# Mutating a minibinder against a BolA family transcriptional regulator

The target is a BolA family transcriptional regulator from unclassified Betaproteobacteria.

Target sequence: MNKLIDEIEKKLRSNLNPTEFDIWDESDAHKGHAGATDGASHFFVRVVSSKFTNLNRVQRHKLVYGLLDGYIPKKIHALSIQAITPDESKL

Starting minibinder: MRLTEEEREQRELEAFMEDFEEFVEEPGGLPPENFYGLILYQVDGDKEKALRWIYALRERARRKGNRALEALMDRLIEIAQ

Predicted starting complex, target first:
């Protein structure tokens, strides 16, 4: 069951070289929810990477989604993304 | 050059609208939940603000005659409720 998570993590780590990376399977939290579909995979990912420097949040989303080309919508229905720089994470 | 908080927010919204529209038009066709997630992240989880921004995007789509974007915004309004 962790196989998809491992694939996502490997893809993102190898391309973004993050200093922090967290991923959660949120599929159960969305079952029976408005907008949820049966068997749909919902993930949340938090990525801290200097690769996001000088990118706005839309651009950061585009970068992450692009790295997962071929995964959405078939393997992943929705991916919620927190994409921040190391400086932003130090708050 | 000091901006009021309202003027700063309006500039953010307009810049976001332009980038968001361009992203929506990219091939690949993401399920609507992903676009709602992006808007929610942009407003730091503020669901009321997200809904206001969705309505603003729908009005922009209507002014430009962009029926596909308008339909997407209608779906996002449903998701946000």
């Amino acid at each position: 069951m962790n196989k998809l998570i491992d694939e996502i993590e490997k893809k993102l780590r190898s391309n973004l070289n993050p200093t922090e990376f967290d991923i959660w399977d949120e599929s159960d939290a969305h079952k029976g929810h408005a907008g949820a579909t049966d068997g749909a995979s919902h993930f949340f990912v938090r990525v801290v990477s200097s690769k996001f420097t000088n990118l706005n949040r839309v651009q950061r989303h585009k970068l992450v989604y692009g790295l997962l080309d071929g995964y959405i919508p078939k393997k992943i229905h929705a991916l919620s993304i927190q994409a921040i720089t190391p400086d932003e994470s130090k708050l | 050059m000091r901006l009021t908080e309202e003027e700063r927010e309006q500039r953010e919204l307009e810049a976001f609208m332009e980038d968001f529209e361009e992203f929506v038009e990219e091939p690949g066709g993401l399920p609507p939940e992903n676009f709602y997630g992006l808007i929610l992240y942009q407003v730091d989880g503020d669901k009321e603000k997200a809904l206001r921004w969705i309505y603003a995007l729908r009005e922009r789509a209507r002014r430009k005659g962009n029926r596909a974007l308008e339909a997407l915004m209608d779906r996002l309004i449903e998701i946000a409720q």

All structures and effects on binding described here are computed, and none has been measured in an experiment.

## D to E at position 19, F to L at 20, E to R at 26

In the binder's first helix, D19 hydrogen-bonds to target N56 and leans on V58, F20 grazes V58, and E26 forms a salt bridge with K62. The candidate comes out far behind the starting design in the prediction and has no reliable placement on the target. Arginine would put a positive charge beside K62, a plausible penalty, although the mutations cannot be separated.

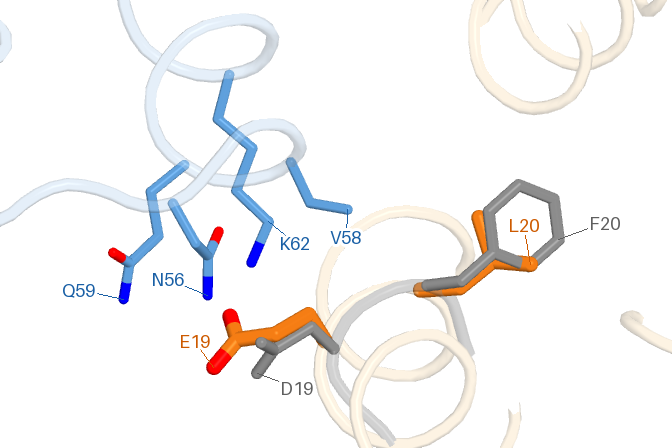
D to E at position 19 and F to L at 20 near target N56 and V58, with old side chains gray, new ones orange and target residues blue. Only one of the repeated predictions is pictured each time, with dashes for its possible hydrogen bonds; only those that persist from model to model count as bonds in the text.

## F to Q at position 23, E to A at 33

Binder F23 rests against target V58, K62 and Y65, while E33, in the second helix, hydrogen-bonds to H77. The prediction puts this candidate far behind, without a trustworthy pose. Glutamine probably covers the nonpolar patch poorly, and alanine cannot make a side-chain hydrogen bond.

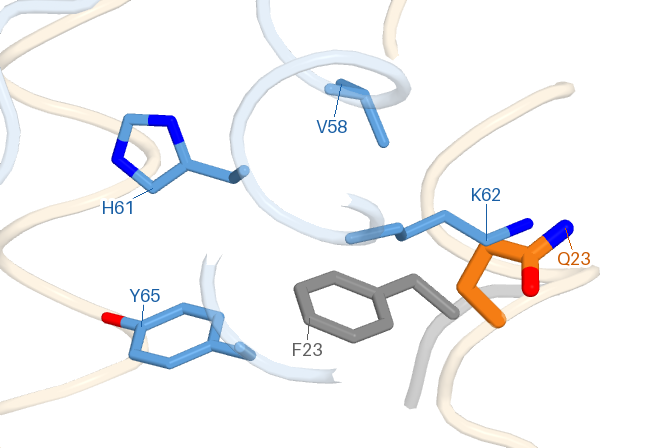
F to Q at position 23, laid onto the earlier design's pose, beside target V58, K62 and Y65.

## F to D at position 23, N to L at 34, Y to V at 41

Besides F23, these mutations replace binder N34, which hydrogen-bonds to target Y65 and the backbone of H77 and L79, and Y41, which touches R57, H61 and Q82 and bonds to the backbone of A83. The candidate falls far behind in the prediction, its position uncertain. Removing aromatic rings and a hydrogen-bonding amide together likely strips away too much.

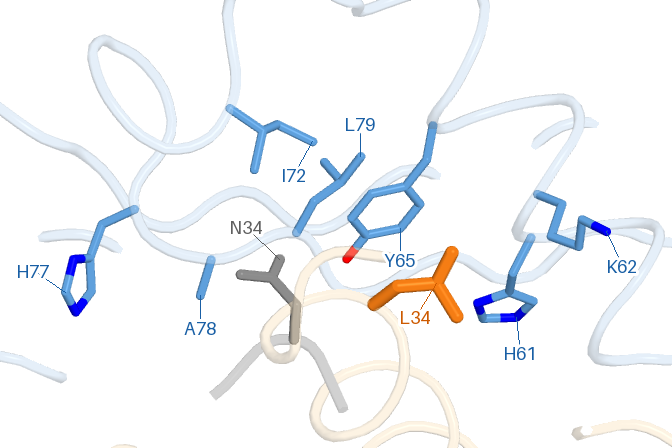
N to L at position 34 near target Y65, H77 and L79.

## F to L at position 16, L to W at 30, D to Q at 44

Binder F16 touches target V58. In the binder's loops, L30 lies against Y65 and I72, and D44 pairs with R57. Predicted binding comes out far behind, and no dependable complex emerges. Tryptophan may crowd the leucine's site, while glutamine gives up the charge that complements R57.

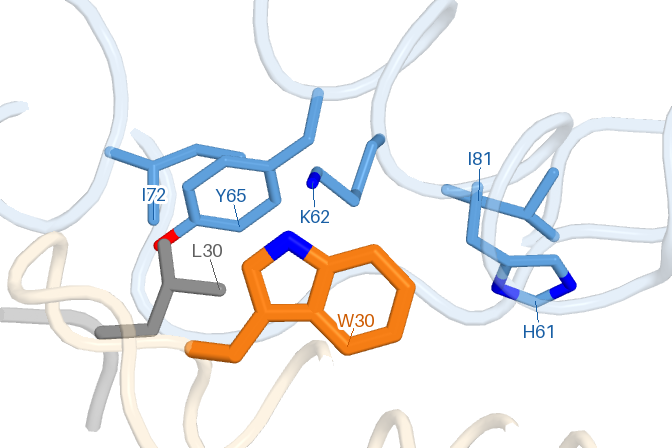
L to W at position 30 near target Y65 and I72.

## E to D at position 26, E to Y at 33, D to N at 44

These acidic binder residues meet target K62, H77 and R57, respectively. The candidate comes out behind in the prediction. D26 keeps its salt bridge, but Y33 trades the H77 bond for contact with A78, and N44 holds R57 only by a hydrogen bond. The weakened polar pairings are the likely cost.

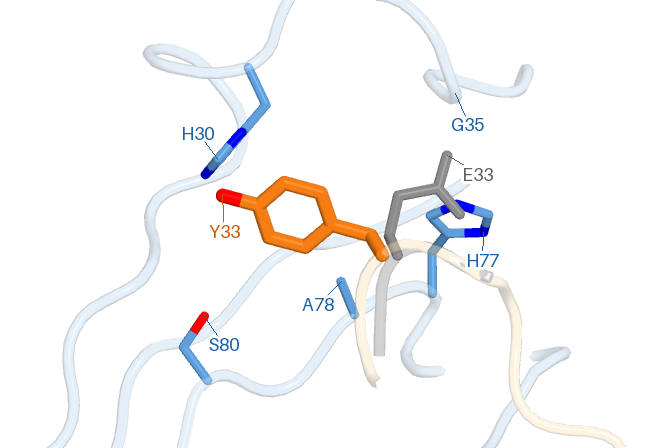
E to Y at position 33 near target H77 and A78.

## F to Y at position 23, E to S at 33, N to M at 34

Binder F23 covers the target helix at V58, K62 and Y65, while E33 and N34 supply hydrogen bonds around H77. This combination lands behind in the prediction. Y23 gains H61 but loses Y65, S33 only brushes H77 and A78, and M34 touches Y65 and I72 without hydrogen bonding. Binder P31 also leaves H77. Nonpolar contact apparently does not replace the polar network.

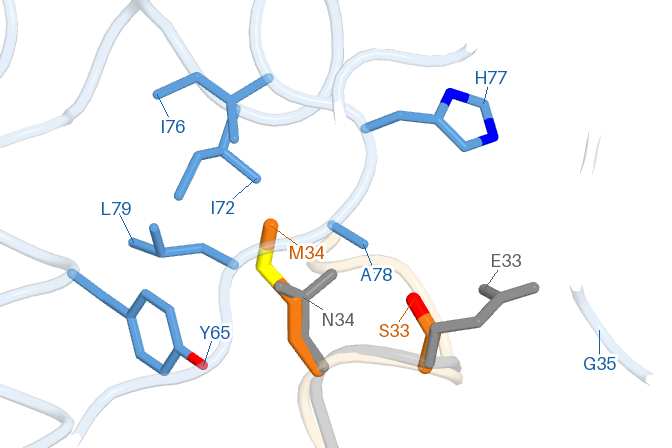
N to M at position 34 and E to S at 33 near target Y65, I72 and H77.

## F to W at position 23, L to I at 38

Binder F23 and L38 both touch target V58, with L38 also reaching H61. The candidate finishes far behind in the prediction, with no credible pose. Both mutations remain hydrophobic, so shape is the suspect: tryptophan is bulkier, and isoleucine branches closer to the backbone.

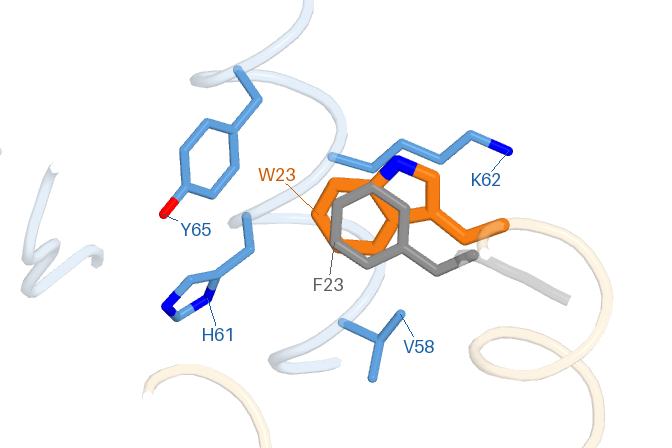
F to W at position 23 near target V58, H61, K62 and Y65.

## P to T at position 31, E to D at 33

Binder loop residue P31 sits against target I72, P73 and H77, near the bond from E33 to H77. The prediction places the pair behind. D33 still bonds to H77, and T31 adds a bond to its backbone, but proline's nonpolar contacts disappear. Those contacts, or the ring's rigidity, may be worth more than the added bond.

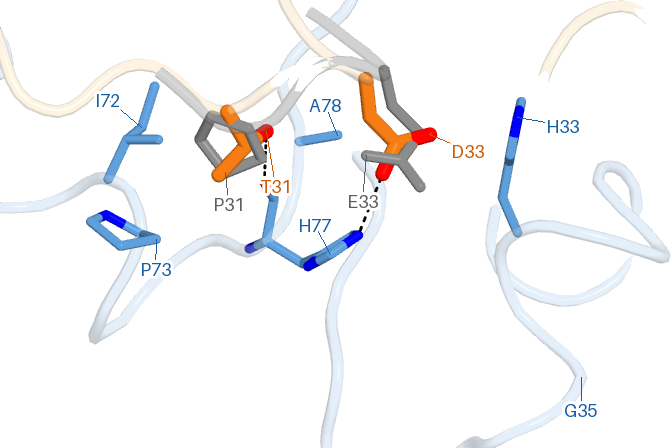
P to T at position 31 and E to D at 33 near target I72, P73 and H77.

## L to S at position 30, N to L at 34

Binder L30 and N34 both meet target Y65, one through nonpolar contact and the other with a hydrogen bond. This candidate ends up far behind in the prediction and cannot be placed reliably. The mutations reverse the polarity of both sites, probably suiting neither.

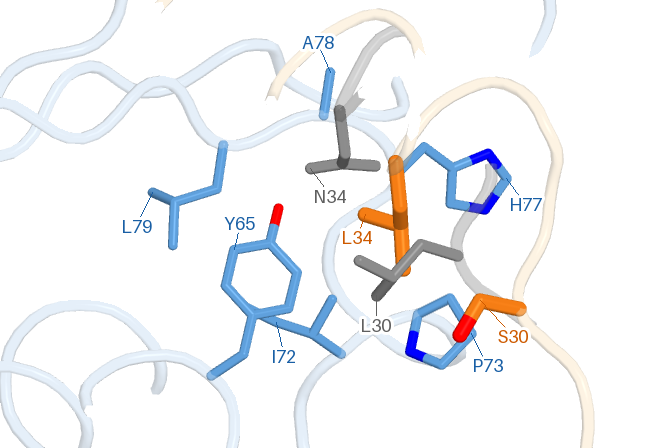
N to L at position 34 and L to S at 30 near target Y65, I72 and L79.

## L to R at position 30, N to D at 34, Q to S at 42

Alongside L30 and N34 at target Y65, this candidate changes binder Q42, which touches R57 and bonds to it through its own backbone. It comes out far behind in the prediction, with an unresolved pose. Aspartate resembles asparagine but lacks its side-chain hydrogen-bond donor, and arginine brings charge to a nonpolar site. Either could be responsible.

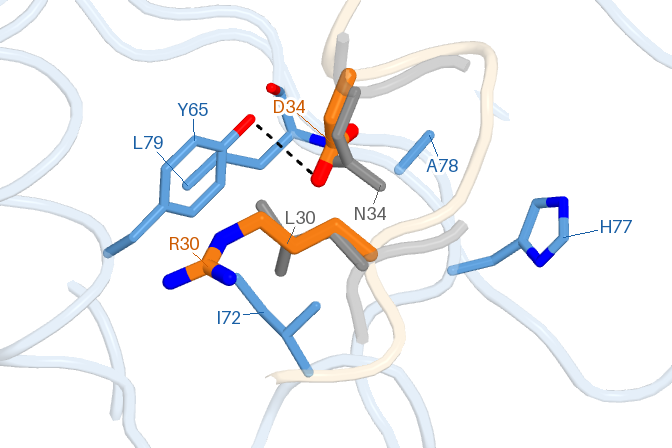
N to D at position 34 and L to R at 30 near target Y65, I72 and H77.

## F to L at position 20, E to R at 26, E to Q at 33

Binder F20 skims target V58, while E26 and E33 engage K62 and H77. The prediction leaves this candidate far behind, with no convincing arrangement. It shares L20 and R26 with the first candidate, which casts suspicion on that pair, particularly the charge reversal, without isolating either.

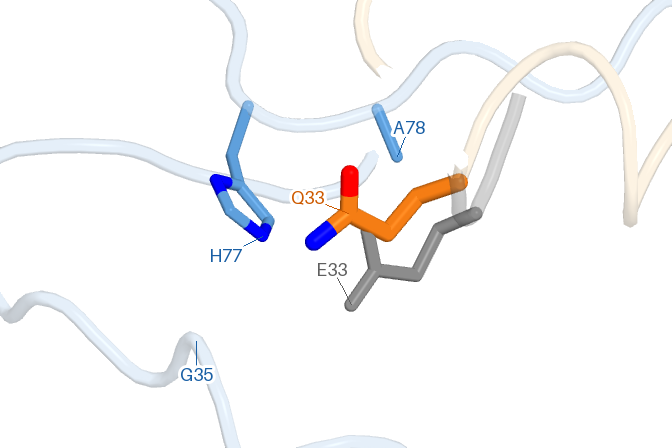
E to Q at position 33 near target H77 and A78.

## P to F at position 27, Q to M at 42

Binder P27, in the loop after the first helix, makes no lasting target contact, and Q42 lies against target R57. The candidate comes out ahead in the prediction and replaces the starting design as the best design so far.

F27 now covers K62 and Y65, while M42 preserves the contact and backbone bond with R57. Binder E22 gains a salt bridge to K62, although F23 loses V58 and E33 sits less closely against H77. The added ring plausibly helps by covering lysine's hydrocarbon chain and the tyrosine, but methionine may contribute too. Both mutations carry forward.

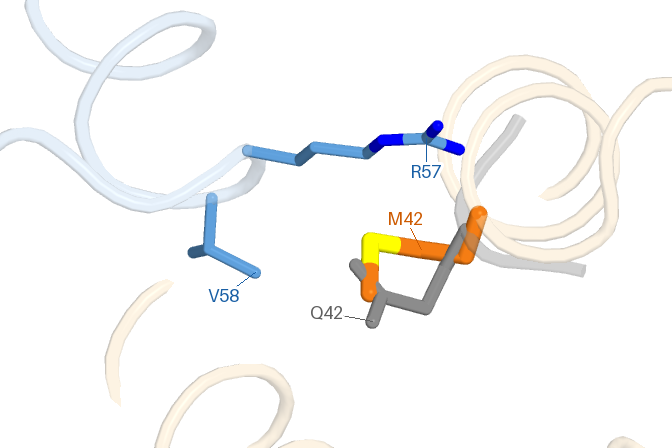
Q to M at position 42 beside target R57 and V58.

## F to L at position 16, E to T at 22, P to A at 31

Binder F16 touches target V58, E22 pairs with K62, and P31 meets P73 and H77. Against the best design so far, the candidate comes out far behind in the prediction. L16 and T22 scarcely reach their partners, A31 retains only H77, and binder M42 no longer rests against R57. Smaller side chains seem to loosen the interface in several places at once.

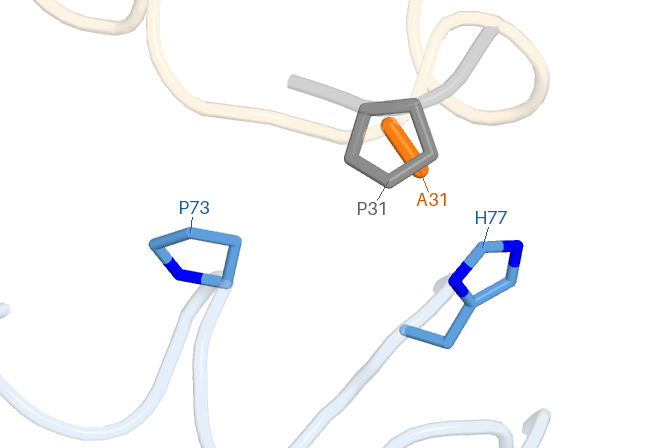
P to A at position 31 near target P73 and H77.

## Y to F at position 41, V to T at 43

Binder Y41 touches target R57, H61 and Q82 and bonds to the A83 backbone, while V43 grazes R57. These mutations come out behind in the prediction. F41 loses the A83 bond yet keeps its other contacts and rests against A83 and I84. T43 makes no lasting contact. Either the missing hydroxyl or the polar replacement for valine could account for the setback.

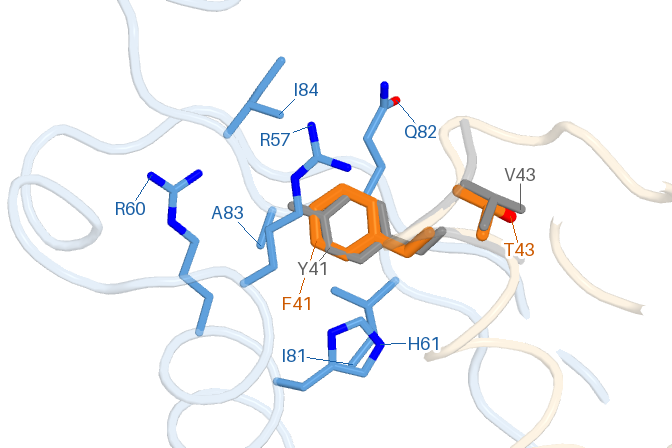
Y to F at position 41 and V to T at 43 near target R57, Q82 and A83.

## F to Y at position 35, L to A at 40, Y to F at 41

In the binder's second helix, F35 and L40 have no steady target partners, whereas Y41 spans target R57, H61, Q82 and A83. The prediction puts this candidate ahead, making it the best design so far, and all its mutations carry forward.

Y35 and A40 also stay clear of the target. F41 touches R57, Q82 and A83 and keeps its backbone bond to R57, but loses H61 and the A83 bond. The D19 bond to N56 and the E22 salt bridge vanish too. These contacts do not explain the gain, which may arise within the binder. Since F41 also appears in the preceding candidate, its companions evidently matter.

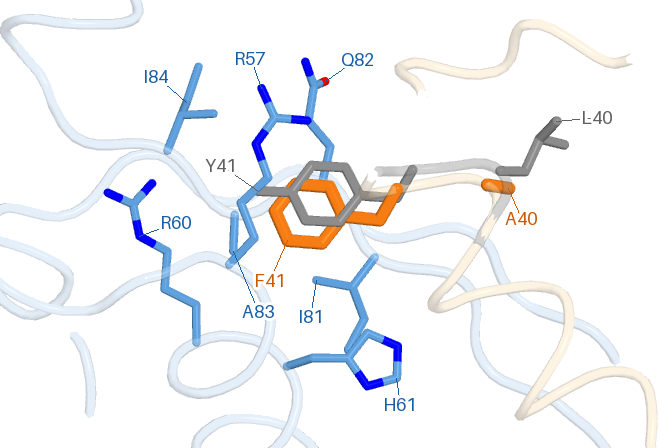
Y to F at position 41 and L to A at 40 near target R57, Q82 and A83.

## F to K at position 27, E to L at 33, F to I at 41

Binder F27 now covers target K62, Y65 and G66, E33 touches H42 and bonds to H77, and F41 rests on R57, Q82 and A83. The candidate drops far behind in the prediction. K27 forms a salt bridge with target D69, L33 touches A78, and I41 shifts to H61 and I81. Binder E22 regains K62, while L30 loses P73. The added salt bridges apparently cannot offset the lost rings and H77 bond.

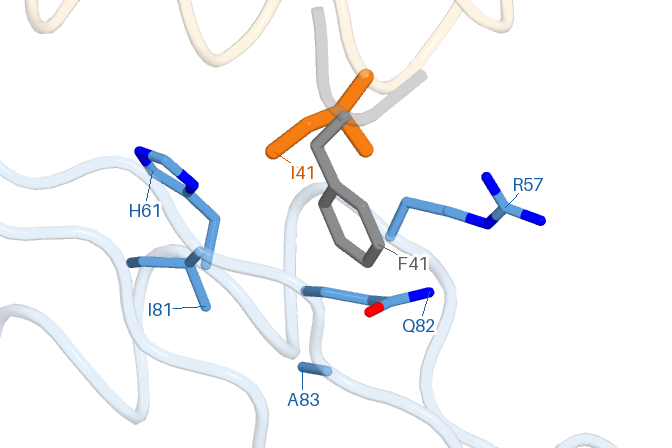
F to I at position 41 near target R57, H61 and I81.

## F to I at position 23, F to D at 41, M to F at 42

Binder F23 lies against target H61, K62 and Y65, and F41 and M42 both touch R57. The candidate comes out far behind in the prediction, lacking a reliable pose. Aspartate might seem a natural partner for R57, but it offers little of the surface a ring provides. The other mutations may also disturb the fit.

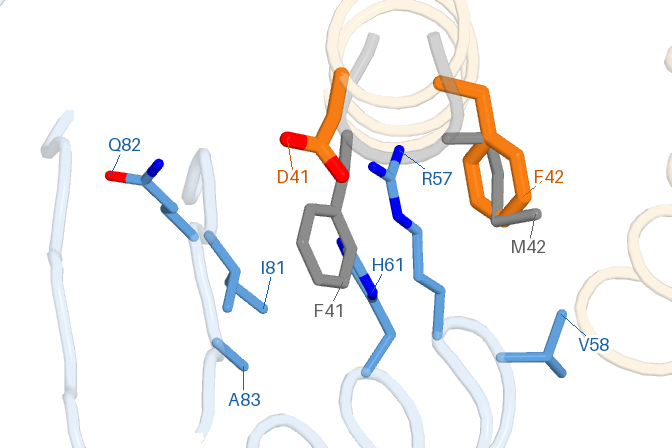
F to D at position 41 and M to F at 42 near target R57, V58 and Q82.

## What the predictions favor

The best design overall carries P to F at position 27, F to Y at 35, L to A at 40, Y to F at 41 and Q to M at 42. It comes out far ahead of the start in the prediction, with a confidently modelled interface.

Final minibinder: MRLTEEEREQRELEAFMEDFEEFVEEFGGLPPENYYGLIAFMVDGDKEKALRWIYALRERARRKGNRALEALMDRLIEIAQ

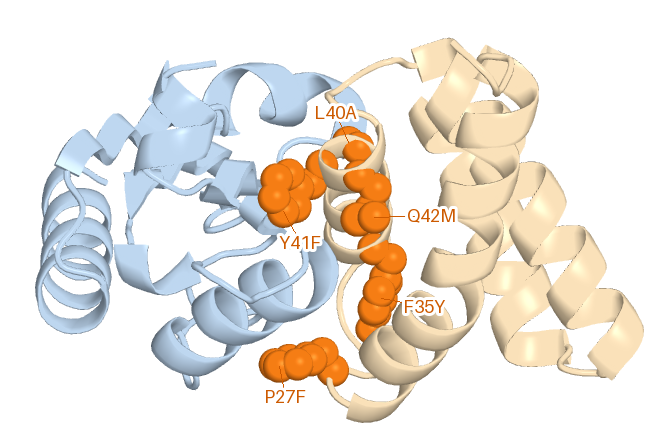
The final complex, with the target pale blue, the binder pale orange and side chains that differ from the start shown as orange spheres.

The predictions favor broad nonpolar coverage of the target helix running from V58 to Y65. Binder F16, F23, F27 and L38 provide it, while L30 and P31 extend it to the target loop around I72 and P73. Position 41 appears to want an aromatic ring against R57 and Q82, with methionine accepted beside it at 42.

Polar contacts surround this surface. Binder N34 bonds to target Y65 and the backbone of H77 and L79, E33 bonds to H77, and acidic residues at 26 and 44 complement K62 and R57.

Changes to avoid include reversing the charge at 26, neutralizing 44, removing the hydrogen-bonding groups at 33 and 34, and altering the size or polarity of the nonpolar contacts, especially at 23 and 30. Every candidate combines mutations, so these preferences are inferences, but together they suggest preserving the existing fit and adding nonpolar contact beside it.